Designing a minibinder against a DUF4406 protein

The target is a DUF4406 domain-containing protein from Bacillota, possibly just one domain of it: MKKLFISCPMKDKSNAEIIETRNTILERVKLATGEDDLELIDSFFQGAPHDATPLWFLGKSLELLSTADIVAFGPDWDKYRGCKMEHECAKKYGFKILLPEDYYPHCCG

Its binding site spans several loops and the adjoining helices, mixing charged, polar and hydrophobic side chains.

The starting design is a 90-residue helical minibinder: SMTYEELKEYAIETFKQYTKNKLIREIAKEMAERVKNRKTAEELEELVKKLEKVRKEVSEKHEDDDAMIYFINQMIDLIERLKELKEAEQ

Backbone model:
């Protein structure tokens, strides 16, 4: 079973919206890659320390990313510091990267 | 499963532990005080809407602060659970 890490921003999203977005991206990546048996890495934290910093969250995300077979980035990922850092790490350490154009259908000519 | 009073005490204790970020600390202290008082489901929903507005304001500043969003969402989820338990008591 291959594992998918999703990097996408939390900007103005409820926890339910974050989860739904991740599930939508998972399904689109399955279609784009043909990987029917693709498991989403749970990077939705429920037990962060009460004094967690943005850097703490990045560290936990990179730990989870390190276990991925595929790393997918959400829409507008390149506007957010955390996503950009995760992308640089995925790129420099040789992970398979999917950007939004790789899994969203092209809707206009 | 937790009773309303058990969940309320858990939420109050949890909010008081948010000490690192100044904005989150002040909001969490306010939420702990407001949740402490006897609240109807409608009053709890008003607290959720206030927190949703704060989340939008933080997001509009285009700050990359996943910690602030995380803690705001934790408070929303706990208060929503309190609201659901209050509604079930009817």
């Amino acid at each position: 079973m291959k594992k998918l890490f999703i990097s996408c921003p939390m900007k103005d999203k409820s926890n339910a919206e974050i989860i739904e977005t991740r599930n939508t991206i998972l399904e689109r990546v399955k279609l784009a890659t043909g990987e029917d048996d693709l498991e989403l890495i749970d990077s939705f934290f429920q037990g962060a320390p009460h004094d967690a910093t943005p850097l703490w969250f990045l560290g936990k995300s990179l730990e989870l990313l390190s276990t991925a077979d595929i790393v997918a980035f959400g829409p507008d990922w390149d506007k957010y510091r955390g996503c950009k850092m995760e992308h640089e790490c995925a790129k420099k350490y040789g992970f398979k990267i999917l950007l939004p154009e790789d899994y969203y259908p092209h809707c206009c000519g | 499963s937790m009773t309303y009073e058990e969940l309320k005490e858990y939420a109050i204790e949890t909010f008081k532990q948010y000490t690192k970020n100044k904005l989150i600390r002040e909001i969490a202290k306010e939420m702990a005080e407001r949740v402490k008082n006897r609240k109807t489901a409608e009053e709890l929903e008003e607290l959720v809407k206030k927190l949703e507005k704060v989340r939008k304001e933080v997001s509009e500043k285009h700050e990359d602060d996943d910690a602030m969003i995380y803690f705001i969402n934790q408070m929303i989820d706990l208060i929503e659970r309190l609201k659901e338990l209050k509604e079930a008591e009817q």

All structures and binding effects here are predicted by computation, not measured at the bench. Each step mutates the template, meaning the best binder design so far.

1. Q: What does E52Q/H62R do to the starting design? A: Predicted binding is stronger, and both mutations enter the template. Neither original residue contacts the target steadily. Binder Gln52, in helix 3, now grazes target Asp12, while loop residue Arg62 has no steady partner. Elsewhere, binder Asn21 gains hydrogen bonds to the target backbone at His50 and Ala52. Removing negative charge near Asp12 may help, but neither mutation is tested alone.

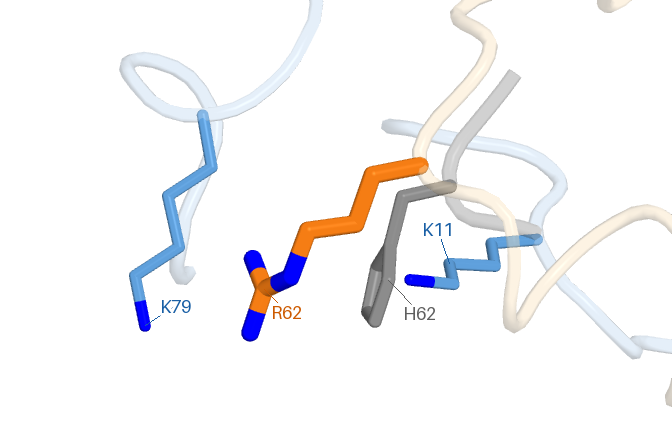
H62R near target Lys11 and Lys79, with the old side chain gray, the new one orange and target residues blue. The close-ups each come from a single predicted structure, whose polar contacts are dashed; a bond that most other predictions lack is treated as absent in the text.

2. Q: How does Q17D/E63P compare with the template? A: It ranks higher and becomes the template. In helix 1, binder Gln17 only rests against target His50, whereas Asp17 also hydrogen-bonds to it. Binder loop residue Glu63 has no steady contact, but Pro63 lies against target Tyr80. Carboxylates accept hydrogen bonds well and proline suits aromatic faces, so either mutation could contribute.

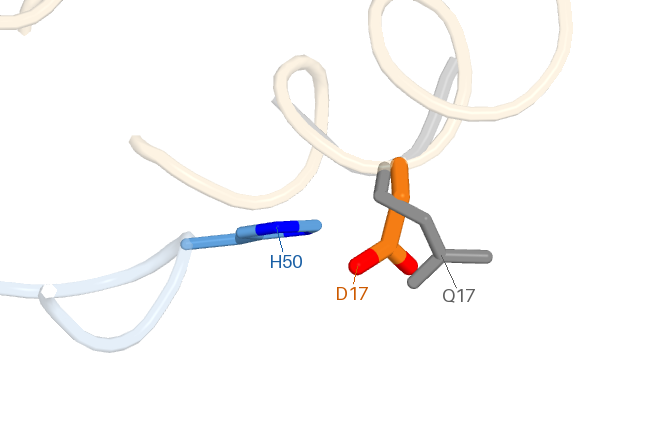
Q17D beside target His50.

3. Q: What follows from K20E/Y70I? A: The variant is expected to be a far weaker binder and is set aside. In helix 4, binder Tyr70 hydrogen-bonds to the backbone of target Ala48. Ile70 touches target Met10, Phe45 and Phe57 but has no hydroxyl for that bond. In helix 1, Glu20 puts negative charge beside target Asp51, which lysine only brushes. Both the lost bond and repulsion are plausible causes.

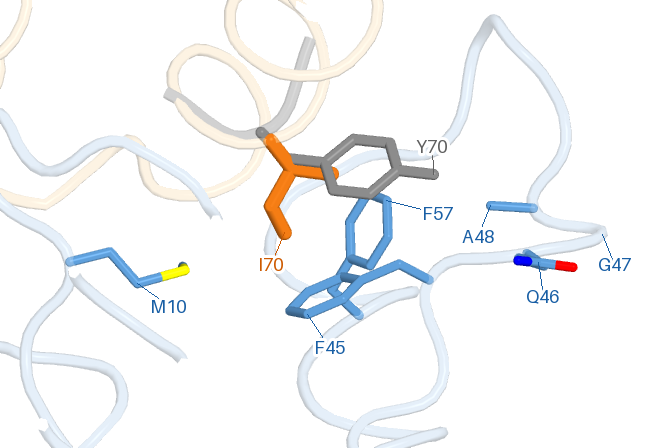
Y70I among target Met10, Phe45, Ala48 and Phe57.

4. Q: How does N21P fare? A: It ranks lower, so the template keeps Asn21. This binder loop residue touches target Asp51 and hydrogen-bonds to the backbone of His50 and Ala52, while Pro21 makes no lasting contact. Proline cannot donate hydrogen bonds, which probably makes it a poor partner for this exposed backbone.

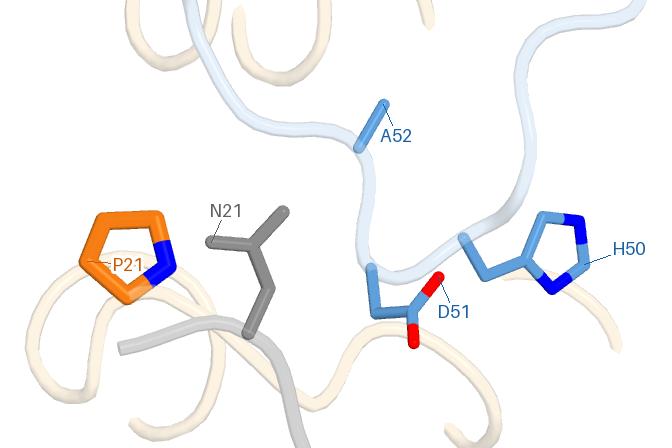
N21P beside target His50, Asp51 and Ala52.

5. Q: What is the effect of K20Y? A: Predicted binding is about the same, and the template is unchanged. Binder Lys20 only skims target Asp51, whereas Tyr20 lies against Asp51, Thr53 and Pro54. Binder Thr19 gains a backbone hydrogen bond with target His50, but binder Asp17 and Asn21 lose their bonds to that residue. The gains and losses appear to cancel.

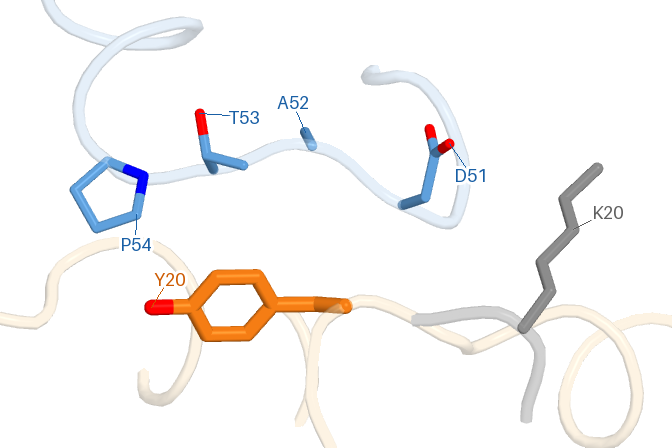
K20Y near target Asp51, Thr53 and Pro54, with the old binder laid onto the new pose.

6. Q: Where does A67G rank? A: It ranks higher, and Gly67 joins the template. Binder loop residue Ala67 sits against target Pro54 and Phe57, while glycine only grazes Phe57. Neighboring binder Asp66 now reaches Pro54, although binder Ser59 and Gln74 lose hydrogen bonds. The contacts alone do not explain the gain; removing the methyl group may let the loop settle differently.

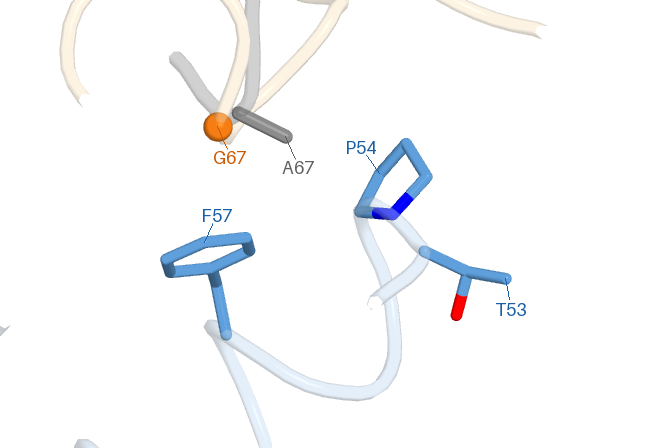
A67G near target Thr53, Pro54 and Phe57.

7. Q: What happens with D64N/D77G? A: Predicted binding is far weaker, and neither mutation is kept. In the template, loop residue Asp64 hydrogen-bonds to target Arg81 through both backbone and side chain, and Asp77 in helix 4 bonds to target Asn15. The variant cannot be placed reliably, so its contacts are unknown. Glycine removes a bonding group and may loosen the helix, but the blame cannot be divided.

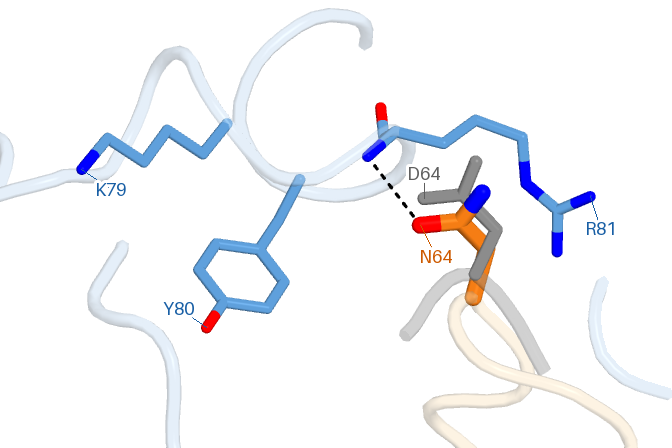
D64N beside target Lys79, Tyr80 and Arg81.

8. Q: How does Q52S/D64E compare? A: It ranks far lower, leaving the template in place. Binder Ser52 brushes target Asp12 as glutamine does, and binder Glu64 retains the bonds to target Arg81. However, binder Asp66 leaves target Pro54, and binder Tyr70 loses a hydrogen bond to the backbone of target Gly47. The longer glutamate might shift the loop, though these modest changes hardly explain so large a drop.

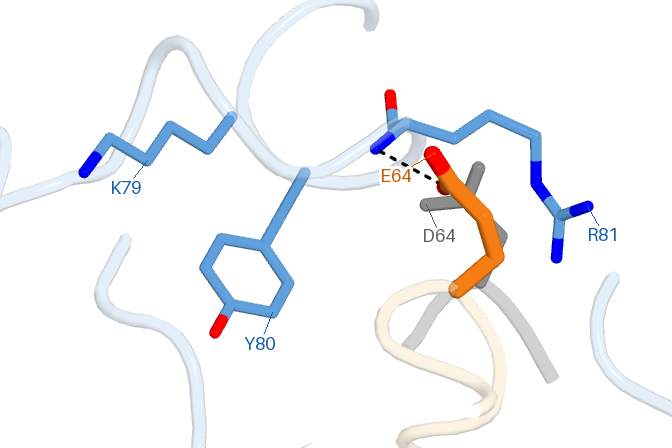
D64E beside target Lys79, Tyr80 and Arg81.

9. Q: What does R55F do? A: The result is expected to be a much weaker binder, so Arg55 stays. From binder helix 3, this arginine forms a salt bridge with target Asp12 and leans on Lys13. With Phe55, no dependable arrangement of the complex emerges. Phenylalanine cannot pair with a carboxylate, so this lone mutation suggests that the salt bridge matters.

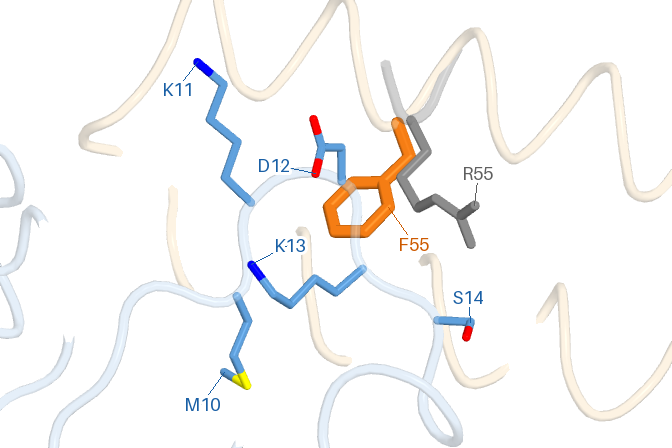
R55F near target Asp12, Lys13 and Ser14.

10. Q: What comes of Y18S/D64Y? A: The pair ranks far lower and is dropped. In the template, Tyr18 of helix 1 rests on target His50, and Asp64 holds target Arg81. The variant's position on the target is uncertain. Serine gives up an aromatic surface and tyrosine may crowd the loop, so either could be responsible.

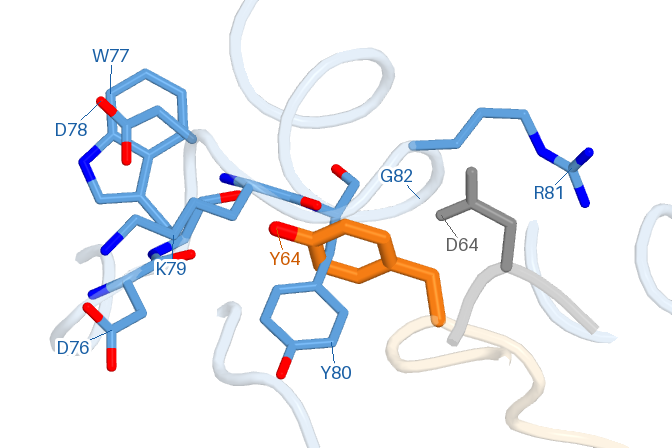
D64Y near target Lys79, Tyr80 and Arg81, with the variant laid onto the earlier design's pose.

11. Q: How does Y18N/N73A fare? A: Predicted binding is much weaker, and the template stands. Binder Asn73, in helix 4, hydrogen-bonds to target Asn15 and the backbone of Lys13, which alanine's methyl group cannot do. Binder Asn18 meanwhile lacks the ring that meets target His50. Both losses could matter, but there is no trustworthy model of the new contacts.

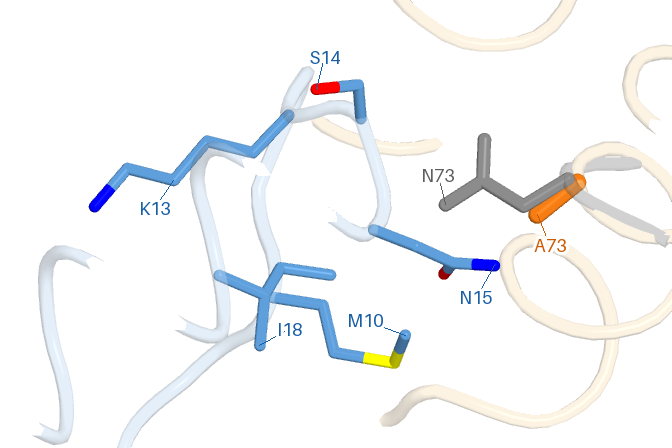
N73A near target Lys13, Ser14 and Asn15, with the variant laid onto the earlier design's pose.

12. Q: Where does K56Y/Y70L rank? A: It ranks far lower and is not carried forward. In helix 3, binder Tyr56 keeps lysine's contact with target Asp12 and adds a hydrogen bond through its own backbone. The template's Tyr70 nestles against target Met10, Phe45, Ala48 and Phe57, bonding to the backbone of Phe45, Gly47 and Ala48. Leu70 retains only the Met10 and Phe57 contacts. As in step 3, hydrophobic contact alone seems insufficient, though neither step isolates this position.

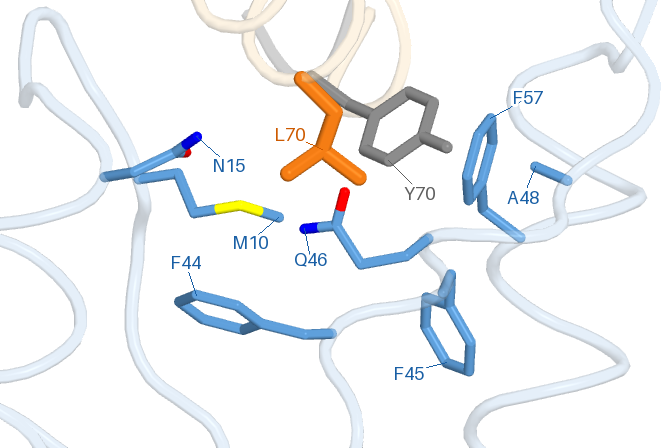
Y70L among target Met10, Phe45, Ala48 and Phe57.

13. Q: What is the effect of Y70W/D77P? A: This design is expected to be a far weaker binder and is discarded. It has no reliable docked structure. Tryptophan is bulkier than binder Tyr70 and lacks the hydroxyl that reaches the target backbone. Proline cannot reproduce the bond from binder Asp77 to target Asn15 and may distort helix 4. Either could account for the result.

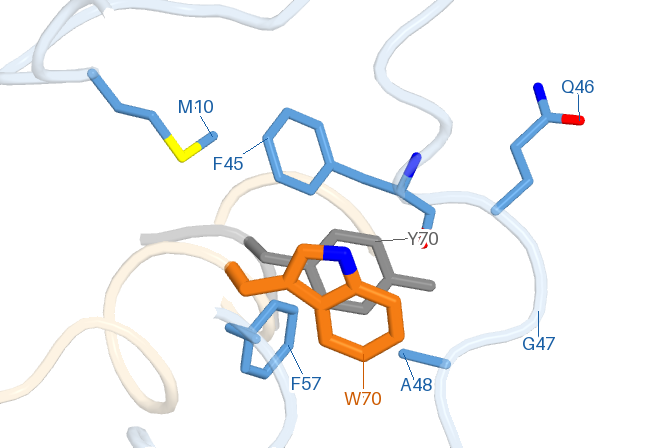
Y70W among target Met10, Phe45, Gly47, Ala48 and Phe57, with the variant laid onto the earlier design's pose.

14. Q: What happens with D66E/D77Y? A: Predicted binding is far weaker, so both aspartates remain. Binder loop residue Asp66 touches target Pro54 and forms a salt bridge with Arg81, while binder Asp77 bonds to target Asn15. The new contacts cannot be modelled with confidence. Glutamate preserves charge but changes reach, and tyrosine replaces a compact acceptor with a large ring, so either may spoil the fit.

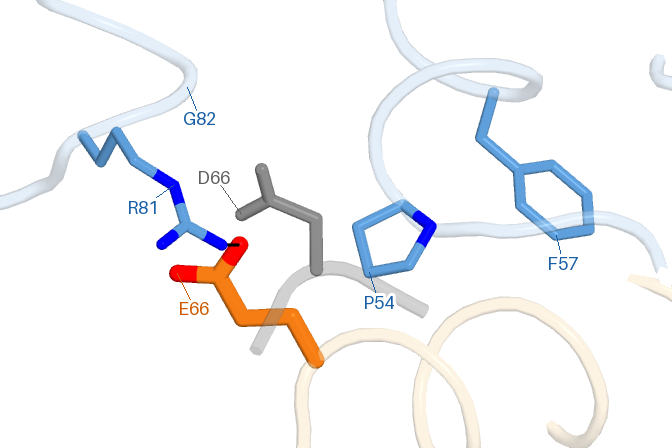
D66E near target Pro54, Phe57 and Arg81.

15. Q: How does D64W compare? A: It ranks far lower, and Asp64 is retained. Binder Trp64 still touches target Arg81 and bonds to it through its own backbone, but aspartate's side-chain bond to the Arg81 backbone disappears. Binder Asp66 and Tyr70 lose the same contacts as in step 8. This lone mutation suggests that the loop prefers a short carboxylate, consistent with the asparagine, glutamate and tyrosine variants.

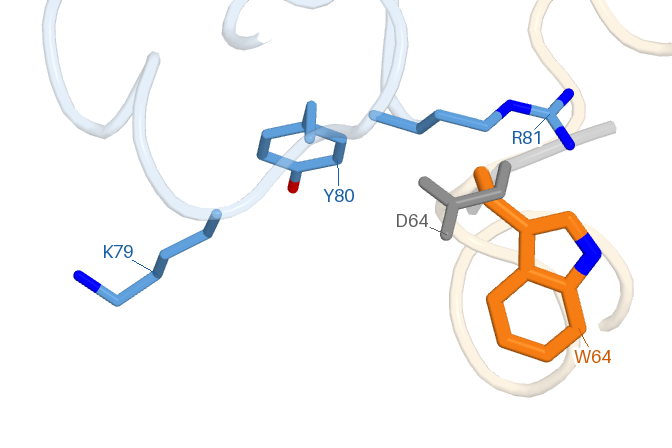
D64W beside target Lys79, Tyr80 and Arg81.

16. Q: What does L23D do? A: Predicted binding is much weaker, and the template keeps Leu23. This binder loop residue rests against target Pro54, whereas Asp23 finds no steady partner. Binder Asp17 and Tyr18 also lose hold of target His50. A charge probably suits this nonpolar contact poorly and unsettles the neighboring patch.

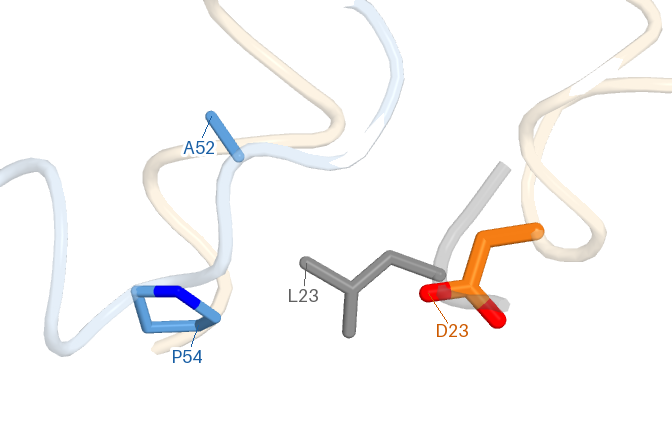
L23D near target Ala52 and Pro54.

The best design is the template from step 6, carrying Q17D/E52Q/H62R/E63P/A67G. It ranks far higher than the start, and its interface is predicted with confidence.

Its sequence is: SMTYEELKEYAIETFKDYTKNKLIREIAKEMAERVKNRKTAEELEELVKKLQKVRKEVSEKRPDDDGMIYFINQMIDLIERLKELKEAEQ

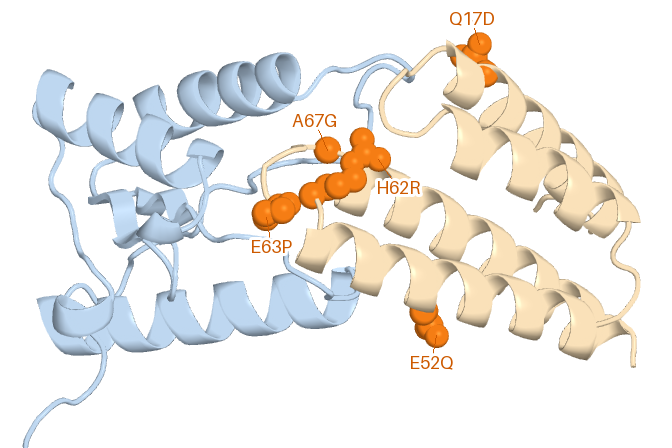
The final complex, with the target pale blue, the binder pale orange and side chains that differ from the start as orange spheres.

Against this target, the predictions favor polar groups that meet exposed loop backbone, supported by nonpolar packing. In helix 4, binder Tyr70 supplies both, with a ring against target Met10, Phe45 and Phe57 and a hydroxyl for the backbone. Hydrophobic Ile69 and Phe71 flank it, while binder Asn73 and Asp77 bond to target Asn15. Evidence for Tyr70, Asn73 and Asp77 comes from their contacts and from paired mutations only.

Single mutations support a hydrogen-bonding amide at binder position 21, a hydrophobic side chain at 23, arginine at 55 facing target Asp12, aspartate at 64 facing target Arg81, and glycine at 67. The favored binder also sets Asp17 and Tyr18 against target His50, Pro63 against target Tyr80, and Asp66 beside target Arg81. The predictions disfavor proline at binder position 21, aspartate at 23 and bulky aromatics at 55 or 64, and, less certainly, acid at 20 or aliphatic replacements for Tyr70.